Substitutions in a minibinder against a Pseudomonas DUF4242 domain-containing protein

Target sequence: MKRYVIERHIPRAGQMNQAELAVAARHSHQVLKGLGGDIQWLHSYVTDDKLFCIYLAESPELIRRHAQISGFPADRITEVCNVLDAGHAAC

Starting binder sequence: DDDEDFEEIYEELRDIFERDFKPRFISIFNAVKADDDDDDDDDDDLIEAAIRVFARLFYFRTKRYFPKVSRSLIFRLFRRLLSLLA

All structures and effects were predicted computationally, not determined by experiment.

(1) The starting binder, as the current lead, received p.Ile28Leu, p.Val53Ile and p.Leu57Ile. Ile28, in its first helix, touched target Val23; in its second, Val53 touched target Glu20, Val23 and Ala24, and Leu57 target His27 and Phe72. Predicted affinity trailed the lead's by far. No reliable complex emerged, suggesting that shape mattered as well as hydrophobicity.

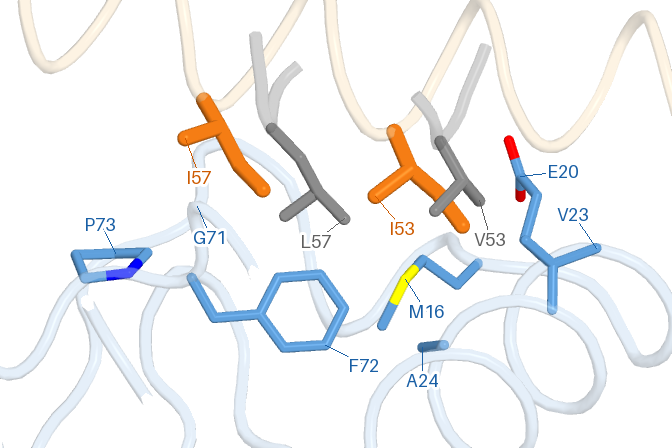
Binder p.Val53Ile and p.Leu57Ile near target Val23 and Phe72, with old side chains gray, new ones orange and target residues blue. Throughout, dashed lines are the polar contacts of just the one model drawn; the text goes by what most predictions agree on, which may be fewer bonds.

(2) Next, p.Leu57Ile was paired with p.Phe60Thr, replacing a second-helix ring that lay against target Ile10 and Pro73. Affinity was estimated to be much lower than the current lead's. The binder could not be placed dependably; branching near the backbone or losing the ring may have spoiled the fit.

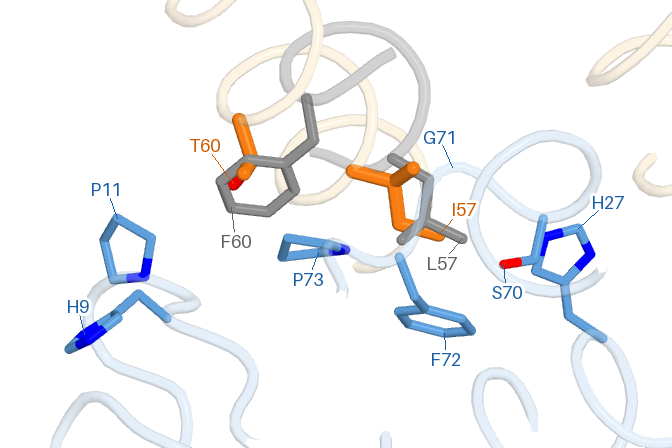
Binder p.Leu57Ile and p.Phe60Thr near target His27, Phe72 and Pro73.

(3) In the first helix, p.Arg24Pro and p.Phe29Arg replaced an arginine touching target His27 and Val31 and a phenylalanine without a consistent partner. Against the current lead, predicted affinity was higher, and both were carried forward. Pro24 kept only the His27 contact and Arg29 gained none, leaving the improvement unexplained.

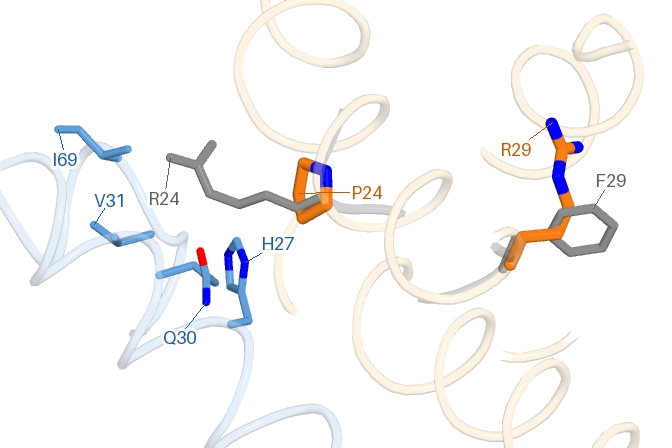
Binder p.Arg24Pro and p.Phe29Arg with target His27 and Val31.

(4) This variant combined p.Ile28Asn, p.Phe60Tyr and p.Arg64Lys. Ile28 contacted target Val23 and Arg26, Phe60 target Ile10 and Pro73, and Arg64 grazed the target stretch around Gly71. The predicted effect on binding was strongly negative. No credible arrangement was found, perhaps because polar groups were added at nonpolar contacts.

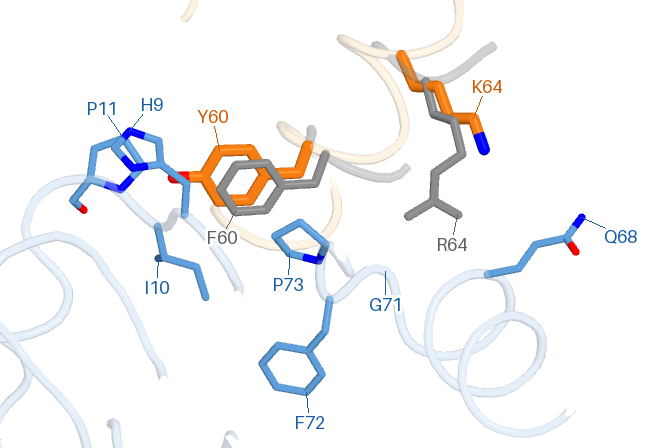
Binder p.Phe60Tyr and p.Arg64Lys near target Ile10, Gln68 and Pro73.

(5) Substitutions p.Ala31Ser, p.Asp36Tyr and p.Tyr59Glu altered Ala31, which brushed target Arg26, and loop Asp36 and second-helix Tyr59, neither regularly engaged. The modelled complex showed improved binding, and this variant became the current lead. The binder settled differently: Ser31 hydrogen-bonded to target Arg26, Tyr36 grazed it, and Glu59 met target Pro11 and formed a salt bridge with Arg12. Polar partners for these arginines plausibly helped, though no substitution was isolated.

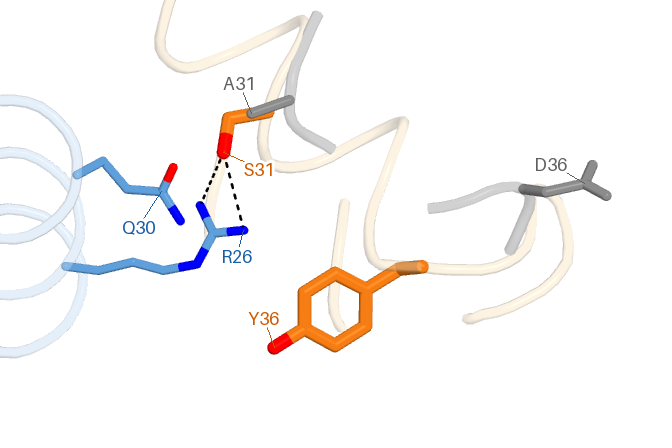
Binder p.Ala31Ser and p.Asp36Tyr near target Arg26 and Gln30, with the old binder superposed on the new pose.

(6) In the second helix, p.Ala49Phe and p.Phe54Leu changed an alanine against target Ala19 and Glu20 and a ring against target Phe72. The variant showed far poorer predicted binding. Its placement was uncertain; Phe49 may have crowded the target helix, or Leu54 reached less far than the ring.

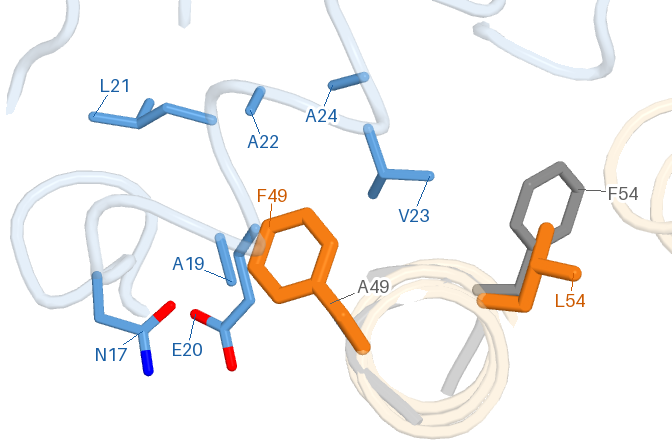
Binder p.Ala49Phe and p.Phe54Leu near target Ala19, Glu20 and Val23, with the variant superposed on the earlier pose.

(7) Substitutions p.Ala50Leu and p.Arg71Lys affected Ala50, against target Val23, and third-helix Arg71, against the like-charged target Arg12. Computed affinity fell far short of the current lead's. Both positions kept their partners, but binder Phe54 moved from target Phe72 to His27 and Leu57 lost target Pro73. The bulkier Leu50 may have displaced the helix, while lysine left the repulsion unrelieved.

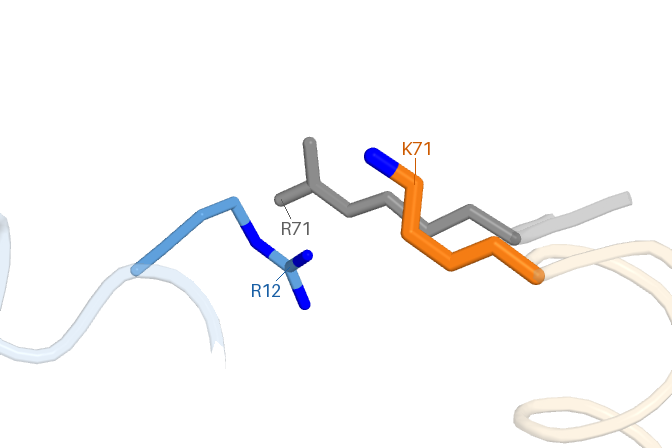
Binder p.Arg71Lys beside target Arg12.

(8) With p.Ile28Pro and p.Ser31Tyr, the residues replaced were Ile28, now against target His27, and Ser31, hydrogen-bonded to target Arg26. Estimated affinity was far below the current lead's. Tyr31 reached target Val23 and hydrogen-bonded to His27, but Pro28 disengaged and binder Asp35 lost its salt bridge to target Arg26. Proline may have distorted the helix.

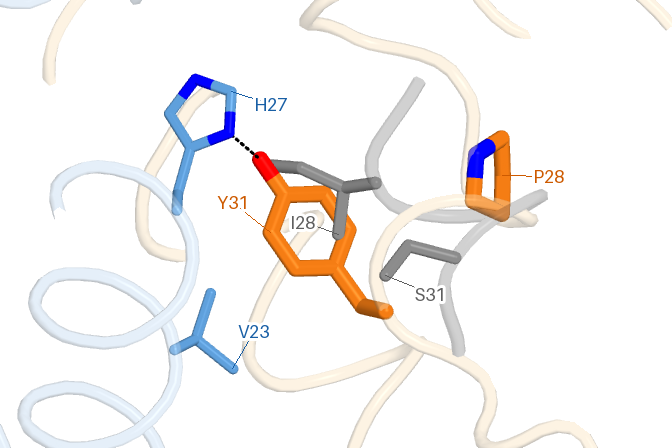
Binder p.Ser31Tyr and p.Ile28Pro near target Val23 and His27, with the old binder superposed on the new pose.

(9) The first-helix pair p.Ser27Gln and p.Val32Ser replaced residues lightly touching target His27 and Arg26, respectively. Relative to the current lead, predicted affinity was lower. Gln27 rested against target His27, Ser32 had no lasting partner, and binder Leu46 replaced Ala50 against target Val23. These contacts offered no clear explanation.

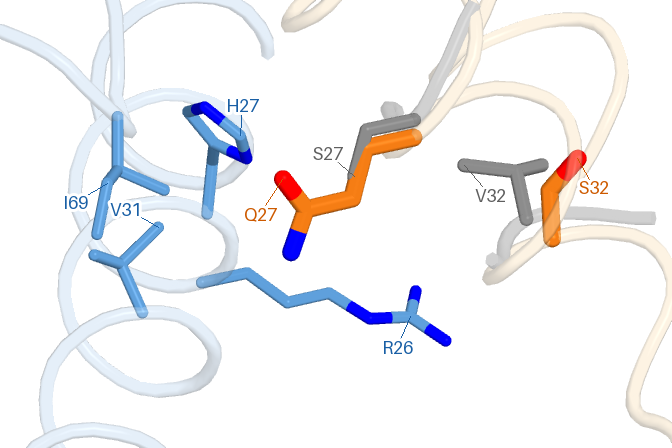
Binder p.Ser27Gln and p.Val32Ser near target Arg26 and His27.

(10) Substitution p.Ser27Glu, at the same light contact, accompanied p.Glu59Arg, at the salt bridge to target Arg12. The computed effect on binding was negative. The binder moved, Glu27 met target Gln30, and Arg59 lay near target Arg12, probably exchanging attraction for repulsion.

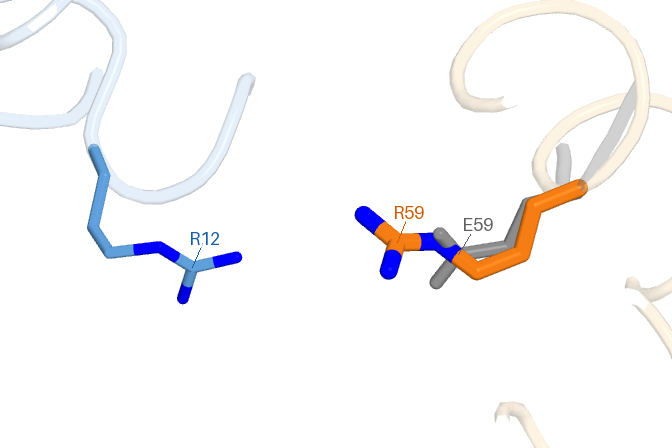
Binder p.Glu59Arg near target Arg12, with the old binder superposed on the new pose.

(11) In p.Ser31Arg with p.Ala49Arg, the original residues hydrogen-bonded to target Arg26 and abutted target Ala19 and Glu20, respectively. The complex showed severely impaired binding in the prediction. Arg31 turned to target Gln30, and Arg49 met target Ala19 and Val23 without pairing with Glu20. Binder Ala50 lost target Val23, suggesting that the long side chains hindered close approach.

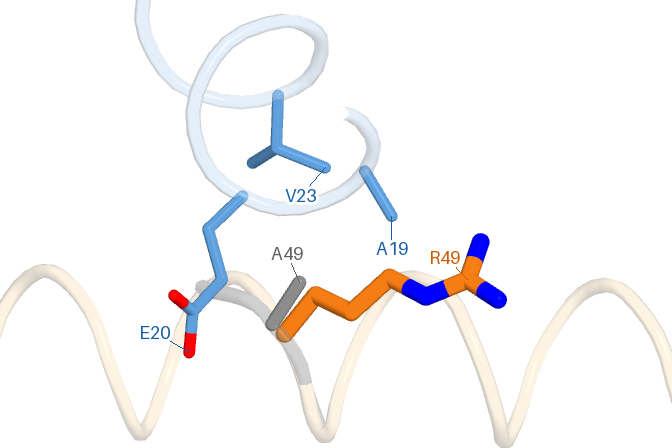
Binder p.Ala49Arg near target Ala19, Glu20 and Val23.

(12) Substitution p.Ile28Glu, facing target His27, was combined with p.Arg56Lys. Second-helix Arg56 touched target Ile10 and Met16, hydrogen-bonded to the Pro11 backbone and formed a salt bridge with Glu20. The variant showed much poorer predicted binding. No trustworthy pose resulted. Lysine kept the charge but probably could not span these partners as arginine's broad guanidinium group did; Glu28 also removed a hydrophobic contact.

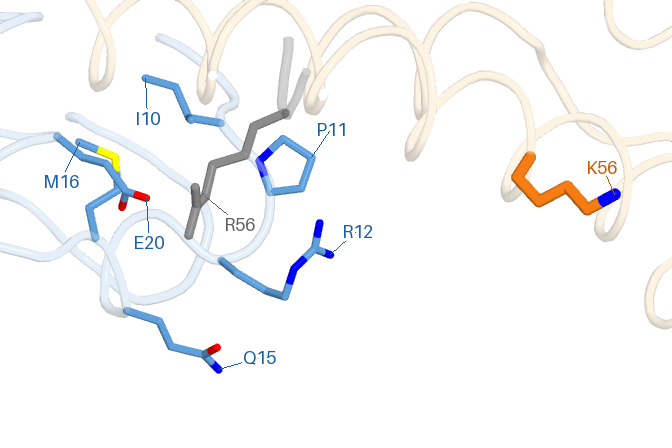
Binder p.Arg56Lys near target Pro11, Met16 and Glu20, with the variant superposed on the earlier pose.

(13) Substitutions p.Ile28Gly and p.Ala49Ser altered the contacts with target His27 and with target Ala19 and Glu20. Modelled affinity lagged far behind the current lead's. The binding arrangement was unresolved. Glycine removed a side chain and may have loosened the helix, while serine added polarity at a close contact.

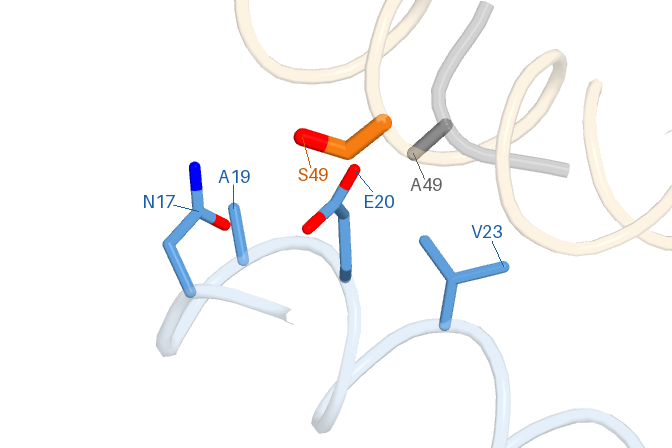
Binder p.Ala49Ser near target Ala19 and Glu20.

(14) Here p.Leu57Ile was joined by p.Glu59Asp. Leu57 lay against target Ile10, Phe72 and Pro73, and Glu59 against target Pro11 and Arg12. Affinity was estimated to be far lower than the current lead's. Ile57 kept its partners, but Asp59, apparently too short for the salt bridge, only skimmed its own. Isoleucine may also have contributed, having fared badly in variants 1 and 2.

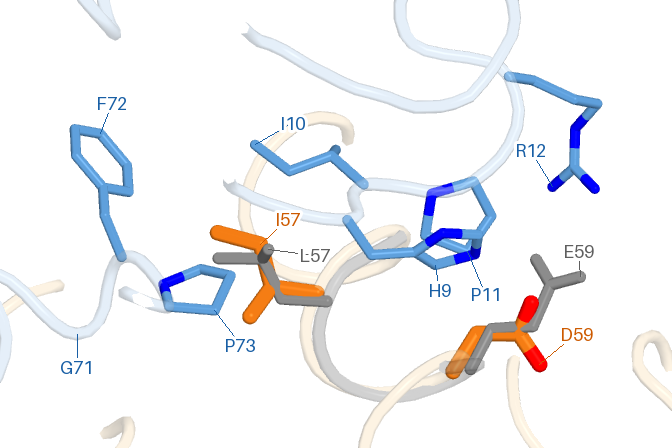
Binder p.Leu57Ile and p.Glu59Asp near target Pro11, Arg12 and Phe72.

(15) The pair p.Ser31Thr and p.Arg56Phe replaced the serine bonded to target Arg26 and the arginine linking target Pro11 and Glu20. Compared with the current lead, predicted affinity was lower. The binder repositioned, Thr31 only brushed target Arg26, and Phe56 found no stable partner. The lost polar bonds were a likely cause.

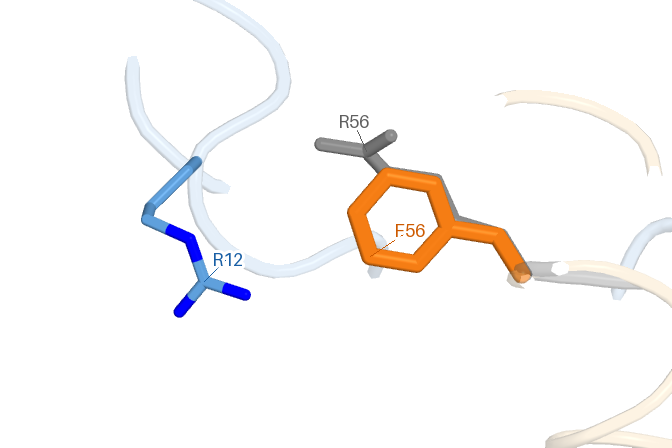
Binder p.Arg56Phe near target Arg12, with the old binder superposed on the new pose.

(16) Substitution p.Ile28Met, opposite target His27, accompanied p.Ala49Arg, opposite target Ala19 and Glu20. The predicted effect on binding was markedly negative. Met28 added target Val23 and Arg49 kept alanine's partners, but binder Ala50 and Arg52 lost their packing against target Val23 and Glu20, respectively. Crowding at position 49 again seemed plausible.

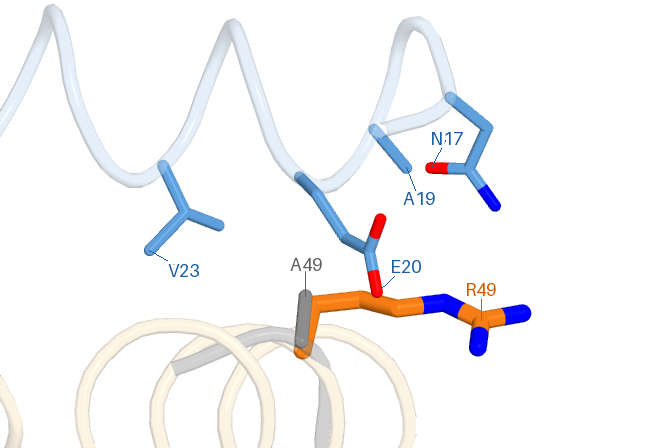
Binder p.Ala49Arg beside target Ala19 and Glu20.

(17) Substitutions p.Ile28Phe and p.Phe60His replaced Ile28, against target His27, and Phe60, now against target His9 and Pro11. The complex showed improved predicted binding, and both were retained. Phe28 covered target Val23, Arg26 and His27. His60 kept phenylalanine's partners, added target Pro73 and hydrogen-bonded to Asp75. Either the broader ring contact or the new bond could have accounted for the gain.

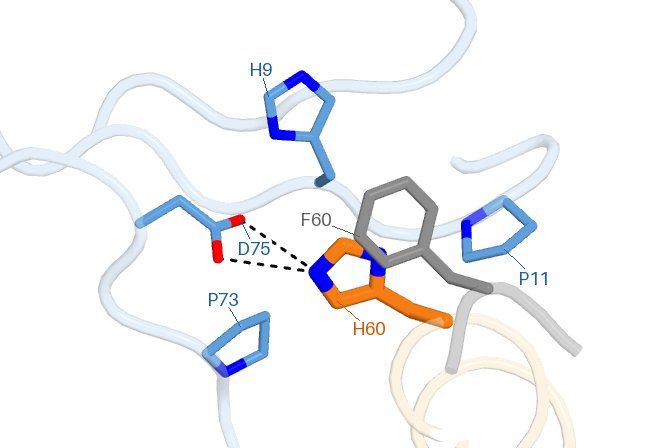
Binder p.Phe60His with target His9, Pro11, Pro73 and Asp75.

Variant 17 was the best overall, with a confidently modelled interface and far better predicted binding than the starting binder. It carried p.Arg24Pro, p.Ile28Phe, p.Phe29Arg, p.Ala31Ser, p.Asp36Tyr, p.Tyr59Glu and p.Phe60His.

Final binder sequence: DDDEDFEEIYEELRDIFERDFKPPFISFRNSVKADYDDDDDDDDDLIEAAIRVFARLFEHRTKRYFPKVSRSLIFRLFRRLLSLLA

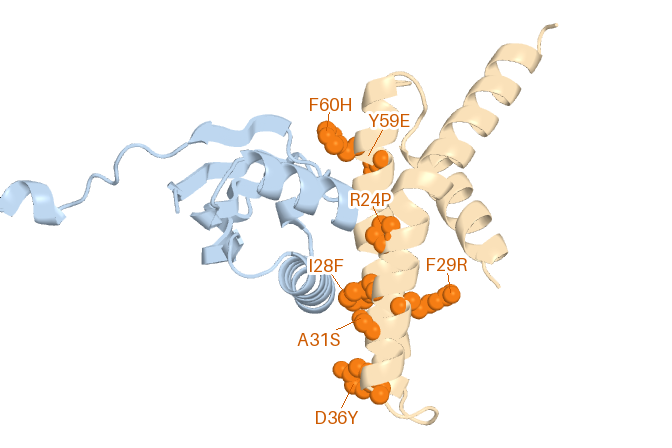
The final complex, with the target pale blue, the binder pale orange and side chains differing from the start as orange spheres.

Because substitutions were always grouped, preferences at single positions remained inferences. Along the target helix spanning Ala19 to His27, the predictions favored an aromatic ring at binder position 28, small alanines at 49 and 50, and hydrophobic Val53 and Phe54. Binder Leu57 covered target Ile10 and Phe72, and His60 offered a ring with a polar group for target Asp75. The favored charge pairs were binder Arg56 and Arg52 with target Glu20, Glu59 with target Arg12, Asp35 with target Arg26, and Arg64 with target Asp75. Serine was preferred at binder position 31, although its hydrogen bonding was not evident in the final model. The predictions disfavored variants with larger residues at binder positions 27, 31, 49 or 50, non-aromatic replacements at 28, isoleucine at 57, threonine or tyrosine at 60, loss of Arg56, and shortening or charge reversal of Glu59.